The target is an ATP-cone domain-containing protein from Clostridia.

Target sequence: MKVIKKDGRLQELDLEKIKISILSATNDSKELLNESDVKILVEDINSKMKEVRKNGEDTSSYEISGIVIAILKRDGFSDIIEKYVGYEKQ

Starting binder sequence: MKKIKNVESMKDVYDEMEEDIKKQFIFLLRYGDITNIDEGVEALGDFIAYYIVENSDKEQFEKFIKLSQTPEYKKVLKEKVKEVLEKEGIKL

Predicted starting complex, target first:
């Protein structure tokens, strides 16, 4: 699965990059996100991406960010949304 | 939600967003690490993408992505970011 970047470039999907973005946005604060929270969020994000792109189609940076924001809200981490978006300046 | 027809339609998408989501965008502009208008445009795009993912279908999202790669996208979203900054009294 490829990712269409906001500037139109293609890149391989990397779930580890999504995980790192979330951790970095919270400054690795265990009080904001513990290890179990991060694991559940990444699993939920991956599951949502597979639901949206069930045939293994290419995705986009906007679709990924939209899904991450949606999952943060759904899983009770709305207070992290602006931190994630601000960290992901792209 | 209203269907996306063109880039100008994306201003209507923002106006239809939940108030708590709009407050988070405003908070990001006021207190976040947004230092210029182009970074504000990228942040606004992320919130629009969220809203379309939650309130629309795959066809509408593909249309958003296609439009997001046009020069009109940045121009129109800059207008919206400036409108929000002015209304909220925020300077970058």
């Amino acid at each position: 699965m490829k990712v269409i970047k906001k500037d139109g470039r293609l890149q391989e999907l990397d779930l580890e990059k999504i995980k790192i973005s979330i951790l970095s946005a919270t400054n690795d604060s265990k009080e904001l996100l513990n290890e179990s929270d991060v694991k559940i969020l990444v699993e939920d994000i991956n599951s949502k991406m597979k639901e949206v792109r069930k045939n293994g189609e290419d995705t986009s940076s906007y679709e990924i960010s939209g899904i991450v924001i949606a999952i943060l809200k759904r899983d009770g981490f709305s207070d992290i949304i602006e931190k994630y978006v601000g960290y992901e300046k792209q | 939600m209203k269907k996306i027809k063109n880039v100008e339609s994306m201003k209507d998408v923002y106006d239809e967003m939940e108030e708590d989501i709009k407050k988070q965008f405003i908070f990001l502009l006021r207190y976040g690490d947004i230092t210029n208008i182009d970074e504000g445009v990228e942040a606004l795009g992320d919130f629009i993408a969220y809203y379309i993912v939650e309130n629309s279908d795959k066809e509408q999202f593909e249309k958003f992505i296609k439009l997001s790669q046009t020069p009109e996208y940045k121009k129109v979203l800059k207008e919206k970011v400036k409108e929000v900054l002015e209304k909220e009294g925020i300077k970058l």

All structures and effects on binding described here are computed predictions, not laboratory measurements.

## Variant 1

The starting binder receives four swaps: Phe27 to Thr, Asp46 to His, Tyr50 to Asp and Val53 to Leu. Originally, Phe27 touches target Glu82, Asp46 pairs with target Lys6, Tyr50 covers target Ile69, Ala70 and Lys73, and Val53 meets target Gly66. The predicted result is a large impairment of binding. No reliable pose emerges, although placing a charge against nonpolar surface is one plausible cost. The starting binder remains the parent sequence.

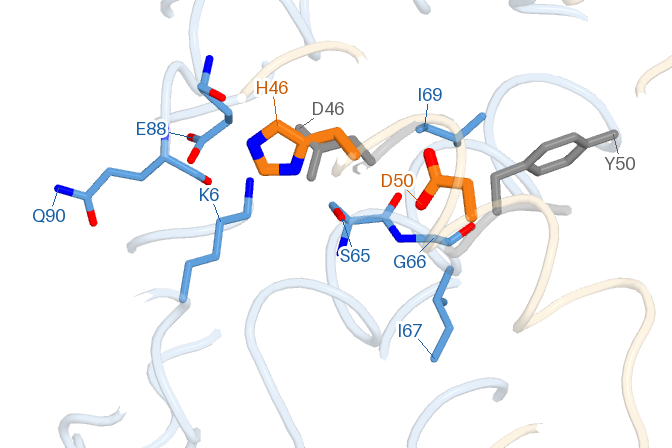
Asp46 to His and Tyr50 to Asp are overlaid on the parent pose, with old side chains gray, new ones orange and target residues, including Lys6, Ser65 and Ile69, blue. Dashes in these pictures mark polar contacts in a single prediction; the text goes by what most predictions agree on, which may be fewer bonds.

## Variant 2

The swaps are Gln24 to Arg, Leu28 to Asn, Tyr50 to Thr and Phe61 to Arg. Besides the Tyr50 contacts, Gln24 grazes target Glu82, Leu28 touches target Val85 and Gly86, and Phe61 touches target Tyr62 and Glu63. Against the parent sequence, predicted binding is far worse. Arg24 gains a salt bridge to target Glu82 and Arg61 reaches target Val52, but Asn28 leaves target Val85 and Thr50 leaves target Lys73. The lost packing may outweigh the gains.

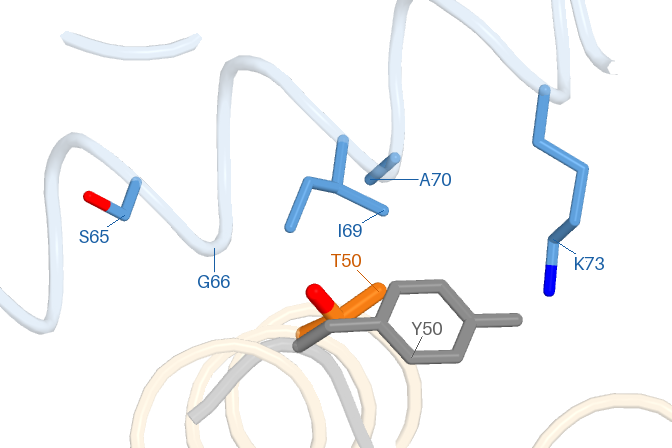
Tyr50 to Thr is shown beside target Ile69, Ala70 and Lys73.

## Variant 3

Asp46 to Asn and Tyr50 to Phe alter helix 3 residues that face target Lys6 and Ile69, respectively. With these swaps, the binder is predicted to bind much less tightly. Asn46 holds target Lys6 by a hydrogen bond in place of a salt bridge, while Phe50 keeps the ring's packing. The missing charge, the missing hydroxyl or both could be responsible.

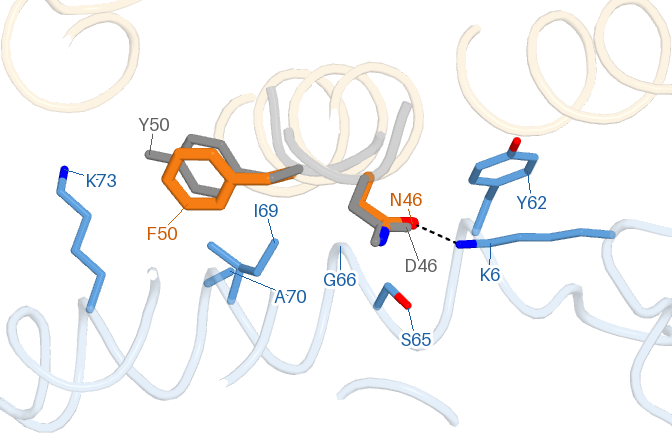
Asp46 to Asn and Tyr50 to Phe are shown with target Lys6, Ser65 and Ile69.

## Variant 4

Ala49 to Leu enlarges a residue lying against target Tyr62, and Glu62 to Ile replaces the salt-bridge partner of target Arg53. What follows in the prediction is severe impairment. The binder cannot be placed reliably, so crowding by Leu49 and loss of the charge pair are only possible explanations.

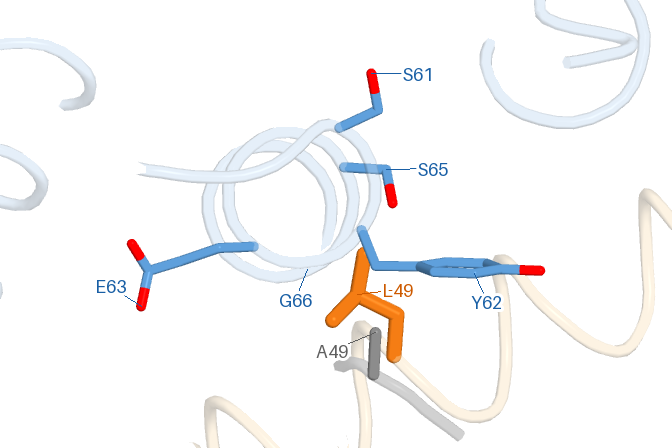
Ala49 to Leu is overlaid on the parent pose near target Tyr62, Ser65 and Gly66.

## Variant 5

Tyr50 to Phe removes a hydroxyl near target Ile69 and Lys73, while Phe61 to Tyr adds one near target Tyr62 and Glu63. Relative to the parent sequence, computed binding is far worse. Phe50 packs as before, Tyr61 loses target Tyr62, and binder Asp20 loses its salt bridge to target Lys73. Together with variant 3, this suggests that the Tyr50 hydroxyl matters, though neither isolates it.

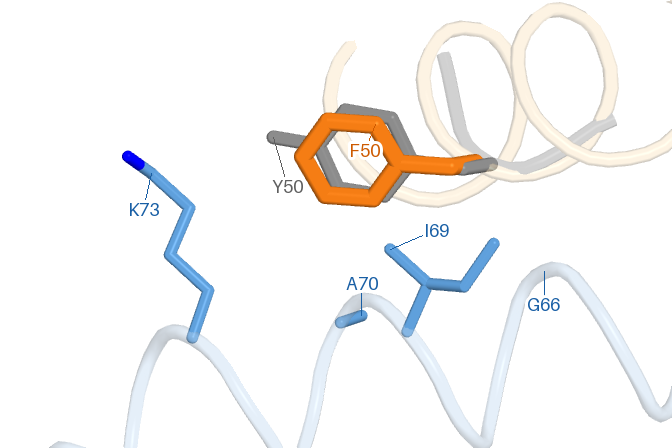
Tyr50 to Phe is shown against target Gly66, Ile69, Ala70 and Lys73.

## Variant 6

This variant combines Ile21 to Trp, Phe27 to Arg, Asp46 to Glu and Tyr50 to Thr. Ile21 only brushes target Lys73, whereas the others contact target Glu82, Lys6 and Ile69, respectively. So altered, the binder is expected to bind far less tightly. Its position on the target is uncertain, and no single swap can be blamed.

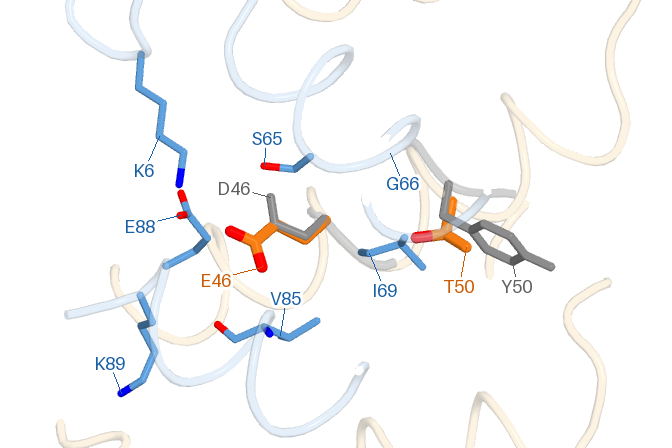
Asp46 to Glu and Tyr50 to Thr are shown with target Lys6, Ser65 and Ile69.

## Variant 7

The single swap Phe61 to Arg replaces the helix 4 ring that rests on target Tyr62 and Glu63. The predicted consequence is a large enhancement of binding. Arg61 lies against target Val52 and hydrogen-bonds to its backbone. Elsewhere, binder Glu54 gains a salt bridge to target Lys48, and binder Phe47 reaches target Ile69. Arginine probably suits this site because its long stem can pack while its positive tip donates hydrogen bonds near acidic target Glu63. This variant becomes the parent sequence.

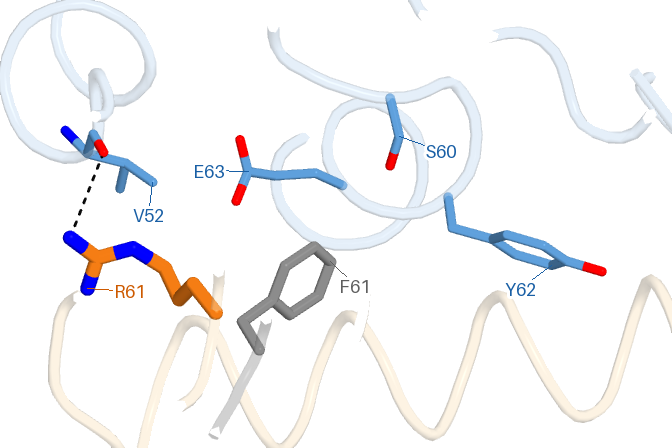
Phe61 to Arg is shown among target Val52, Ser60, Tyr62 and Glu63.

## Variant 8

The swaps are Gln24 to Leu and Gln69 to Glu. Gln24 touches target Ile81, and Gln69 contacts target Ile4 and hydrogen-bonds to the target Gly8 backbone. Compared with the parent sequence, modelled binding is far worse. Both new residues still pack, but the Gly8 bond disappears, as does that between binder Arg61 and target Val52. Neither new side chain can donate a hydrogen bond, which may contribute.

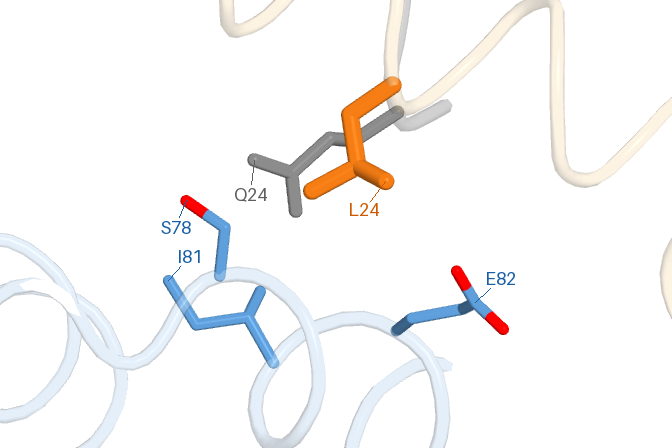
Gln24 to Leu is shown beside target Ser78, Ile81 and Glu82.

## Variant 9

Asp46 to Asn and Glu54 to Ser neutralize two helix 3 acids, the first paired with target Lys6 and Lys89, the second with target Lys48. With both swaps, the binder is predicted to hold the target much less tightly. Those salt bridges vanish, although Asn46 still hydrogen-bonds to target Ser65. A poorer charge match to the target's lysines is the likely cause.

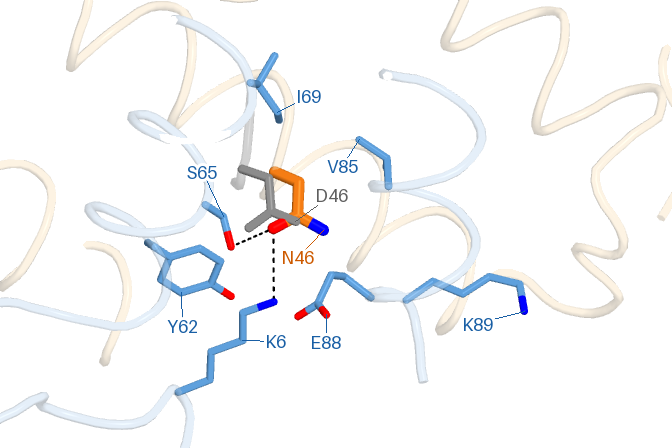
Asp46 to Asn is shown with target Lys6, Ser65 and Lys89.

## Variant 10

Glu54 to Trp replaces an acid that pairs with target Lys48 and touches target Ala70. A large impairment of predicted binding follows. Trp54 keeps the Ala70 contact, but the salt bridge is lost and the binder shifts on the target. Aromatic bulk seems a poor substitute for charge here.

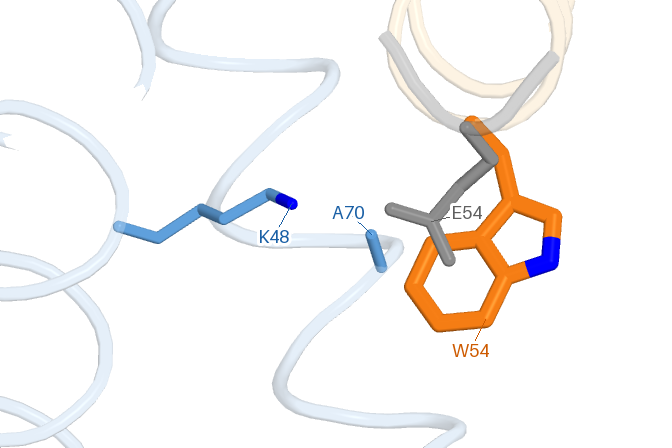
Glu54 to Trp is shown beside target Lys48 and Ala70.

## Variant 11

Arg61 to Glu reverses the charge of the residue bonded to the target Val52 backbone. Against the parent sequence, the prediction is far worse. Glu61 loses the Val52 contacts and sits close to target Glu63. The acids presumably repel, supporting a preference for positive charge at this position.

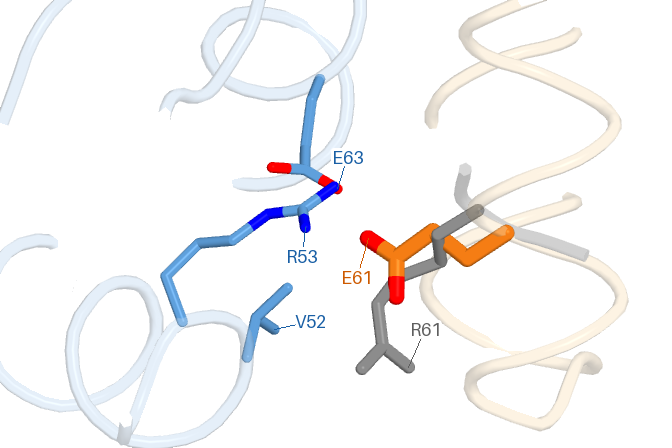
Arg61 to Glu is shown with target Val52, Arg53 and Glu63.

## Variant 12

The swaps are Glu42 to Asp, Ala43 to Gly, Glu62 to Lys and Phe64 to Leu. Glu42 touches target Lys6 and Lys89, Ala43 grazes target Val85, Glu62 has no stable partner in this parent, and Phe64 meets target Tyr62. With these swaps, the binder is expected to bind less tightly. Asp42 hydrogen-bonds to target Tyr62 and Lys62 pairs with target Glu57, but Leu64 loses contact. That loss, or glycine loosening helix 3, may offset the gains.

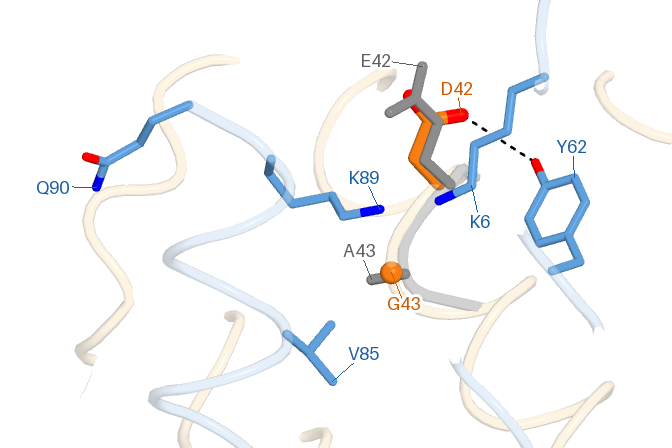
Glu42 to Asp and Ala43 to Gly are shown near target Lys6, Tyr62, Val85 and Lys89.

## Variant 13

Arg61 to Tyr and Ile65 to Leu change helix 4, where Arg61 holds target Val52 and Ile65 touches target Ser60 and Glu63. The computed effect on binding is strong impairment. Tyr61 trades the backbone hydrogen bond for one to target Glu63, and Leu65 makes only glancing contact. Losing arginine is the likelier cause, given variants 7 and 11.

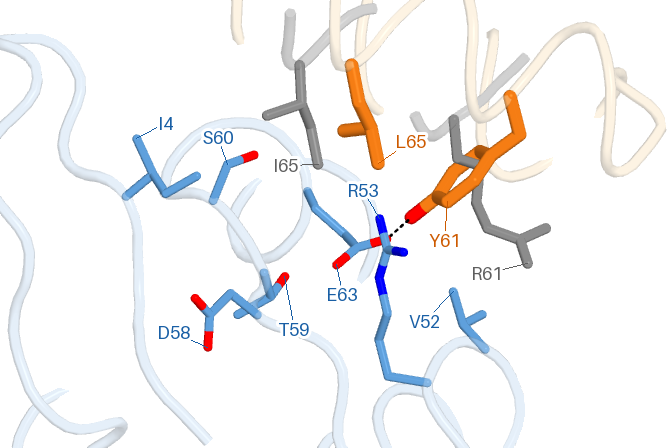
Arg61 to Tyr and Ile65 to Leu are shown with target Val52, Ser60 and Glu63.

## Variant 14

Ala43 to Thr accompanies Asp46 to Asn. Ala43 skims target Val85 and Lys89, while Asp46 bonds to target Lys6, Ser65 and Lys89. Relative to the parent sequence, predicted binding is far worse. Thr43 adds no contact, and Asn46 merely rests on target Ser65. The lost polar bonds may be responsible, along with threonine's weak preference for helices.

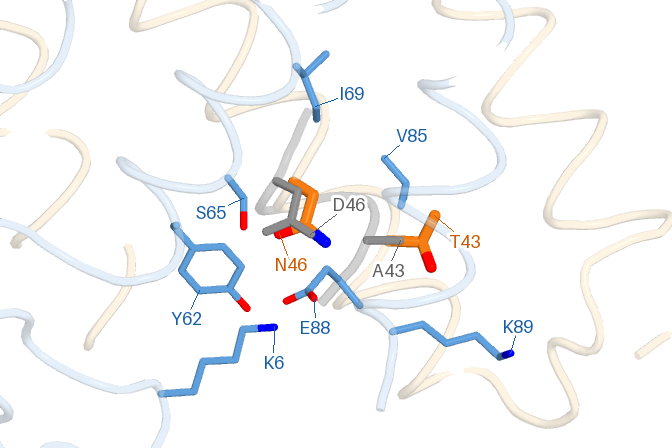
Asp46 to Asn and Ala43 to Thr are shown near target Lys6, Ser65, Val85 and Lys89.

## Variant 15

This variant combines Leu28 to Ile, Glu42 to Asp, Asp46 to Asn and Gln69 to Leu. Leu28 touches target Glu82 and Val85, both acids contact target Lys6 and Lys89, and Gln69 meets target Ile4. So changed, the binder is predicted to bind about as tightly. Ile28 and Leu69 preserve the packing, Asp42 and Asn46 hydrogen-bond to target Tyr62 and Lys6, respectively, and binder Glu39 pairs with target Lys89. These contacts may compensate for the charge lost at position 46. The parent sequence is retained.

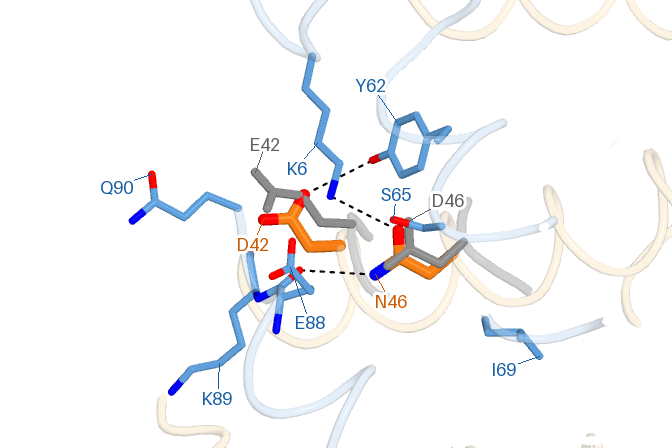
Asp46 to Asn and Glu42 to Asp are shown with target Lys6, Tyr62, Ser65 and Lys89.

## Variant 16

The swaps are Phe27 to Asn, Asp33 to Ser, Glu42 to Asn and Ile65 to Leu. Phe27 rests on target Glu82, loop residue Asp33 grazes target Gly86, Glu42 touches target Lys6 and Lys89, and Ile65 touches target Ser60 and Glu63. What follows is a predicted enhancement of binding. Asn27 hydrogen-bonds to target Glu82, Ser33 makes a backbone hydrogen bond to target Lys89, Asn42 stays on target Lys6, and Leu65 lies against target Thr59 and Ser60. An amide plausibly suits the target's acid better than a phenyl ring does, but the contributions cannot be separated. All four swaps enter the parent sequence.

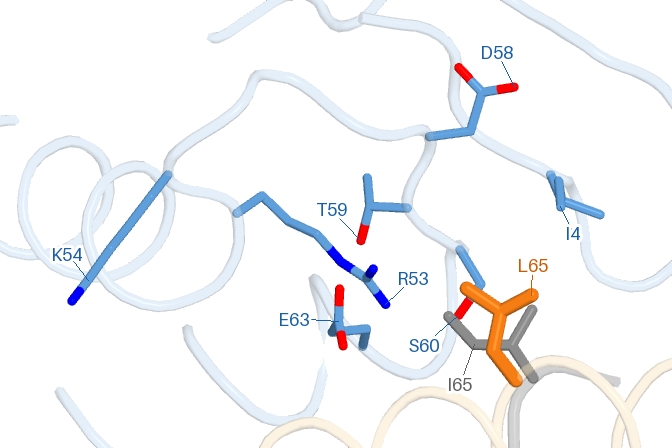
Ile65 to Leu is shown beside target Thr59, Ser60 and Glu63.

## Variant 17

Gln24 to Arg changes a helix 2 residue that now hydrogen-bonds to the target Ser78 backbone and touches target Ile81 and Glu82. Against the parent sequence, predicted binding is roughly equivalent. Arg24 keeps these contacts and adds a salt bridge to target Glu82, while binder Asn27 loses its packing there. The two may compete for the same acid. The swap is not kept.

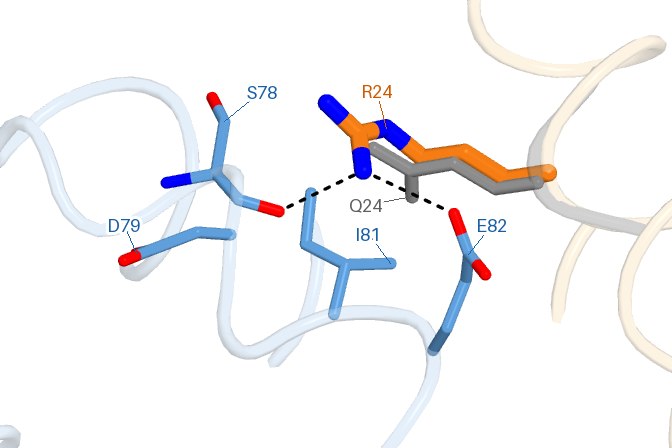
Gln24 to Arg is shown with target Ser78, Ile81 and Glu82.

## Variant 18

Leu28 to Ile alters a residue touching target Glu82 and Val85, and Tyr73 to Asn removes a helix 5 ring touching target Tyr62. Essentially no net effect on binding is predicted. Ile28 packs as leucine does, whereas Asn73 has no lasting contact, suggesting that this ring is dispensable. Neither swap is carried forward.

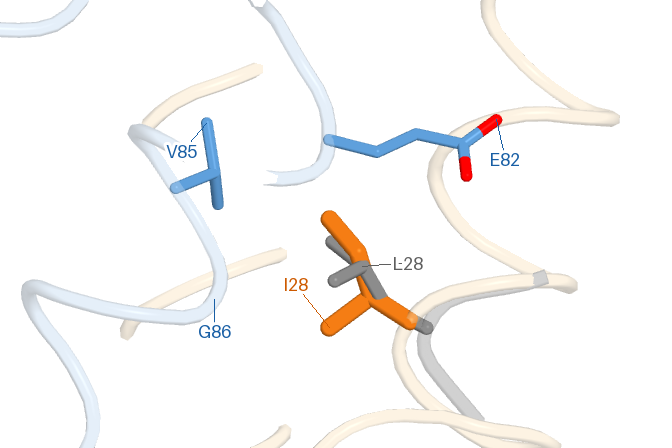
Leu28 to Ile is shown against target Glu82, Val85 and Gly86.

## Variant 19

Gln24 to Asn shortens the amide beside target Ser78, Ile81 and Glu82, and Phe64 to His changes a ring resting on target Tyr62. With these swaps, the binder is predicted to bind more tightly. Asn24 hydrogen-bonds to target Glu82 instead of the Ser78 backbone, His64 only brushes target Tyr62, and binder Lys74 gains a hydrogen bond to the target Lys6 backbone. The new bonds may explain the gain, although neither swap is tested alone. Both are kept.

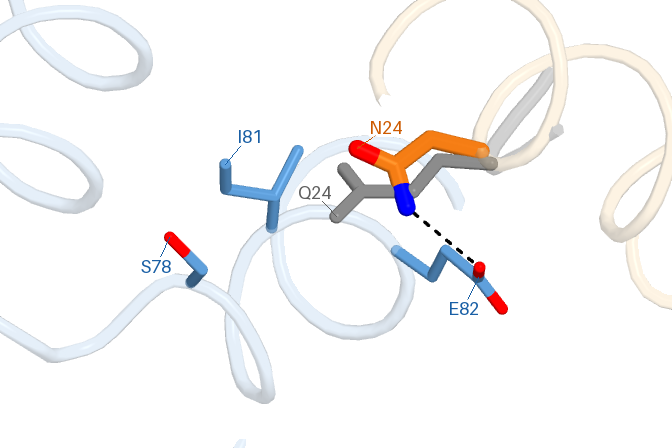
Gln24 to Asn is shown beside target Ser78, Ile81 and Glu82.

## Resulting design and target preferences

Variant 19 is the best design overall, with a confidently modelled interface and far better predicted binding than the starting binder. It carries the swaps of variants 7, 16 and 19.

Final binder sequence: MKKIKNVESMKDVYDEMEEDIKKNFINLLRYGSITNIDEGVNALGDFIAYYIVENSDKEQREKHLKLSQTPEYKKVLKEKVKEVLEKEGIKL

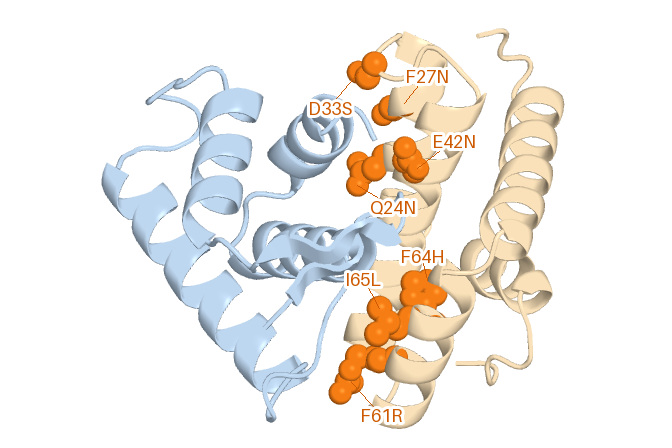
The final complex is shown with the target pale blue, the binder pale orange and side chains that differ from the start as orange spheres.

The predictions favor a binder whose helix 3 lays nonpolar side chains along the target helix running through Tyr62 to Ala70. Binder Phe47 and Tyr50 cover target Ile69, Val53 meets target Ile67, and small Ala49 sits against target Tyr62. Every variant replacing Tyr50 or Ala49 fares poorly, though always alongside other swaps.

Around this core, the predictions favor matched charges. The clearest preferences are for Arg61, against target Val52 and near target Glu63, and for Glu54, opposite target Lys48. Aspartate is the safer choice at binder position 46, facing target Lys6 and Ser65, since asparagine is tolerated in only one combination. With less certainty, the predictions favor short amides at binder positions 24 and 27 beside target Glu82, and leucine or isoleucine at 28 against target Val85. Binder positions 42, 64, 65 and 73 accept some change. The choices to avoid, as modelled, are an acid or aromatic ring at 61, tryptophan at 54, and neutralizing 46 and 54 together.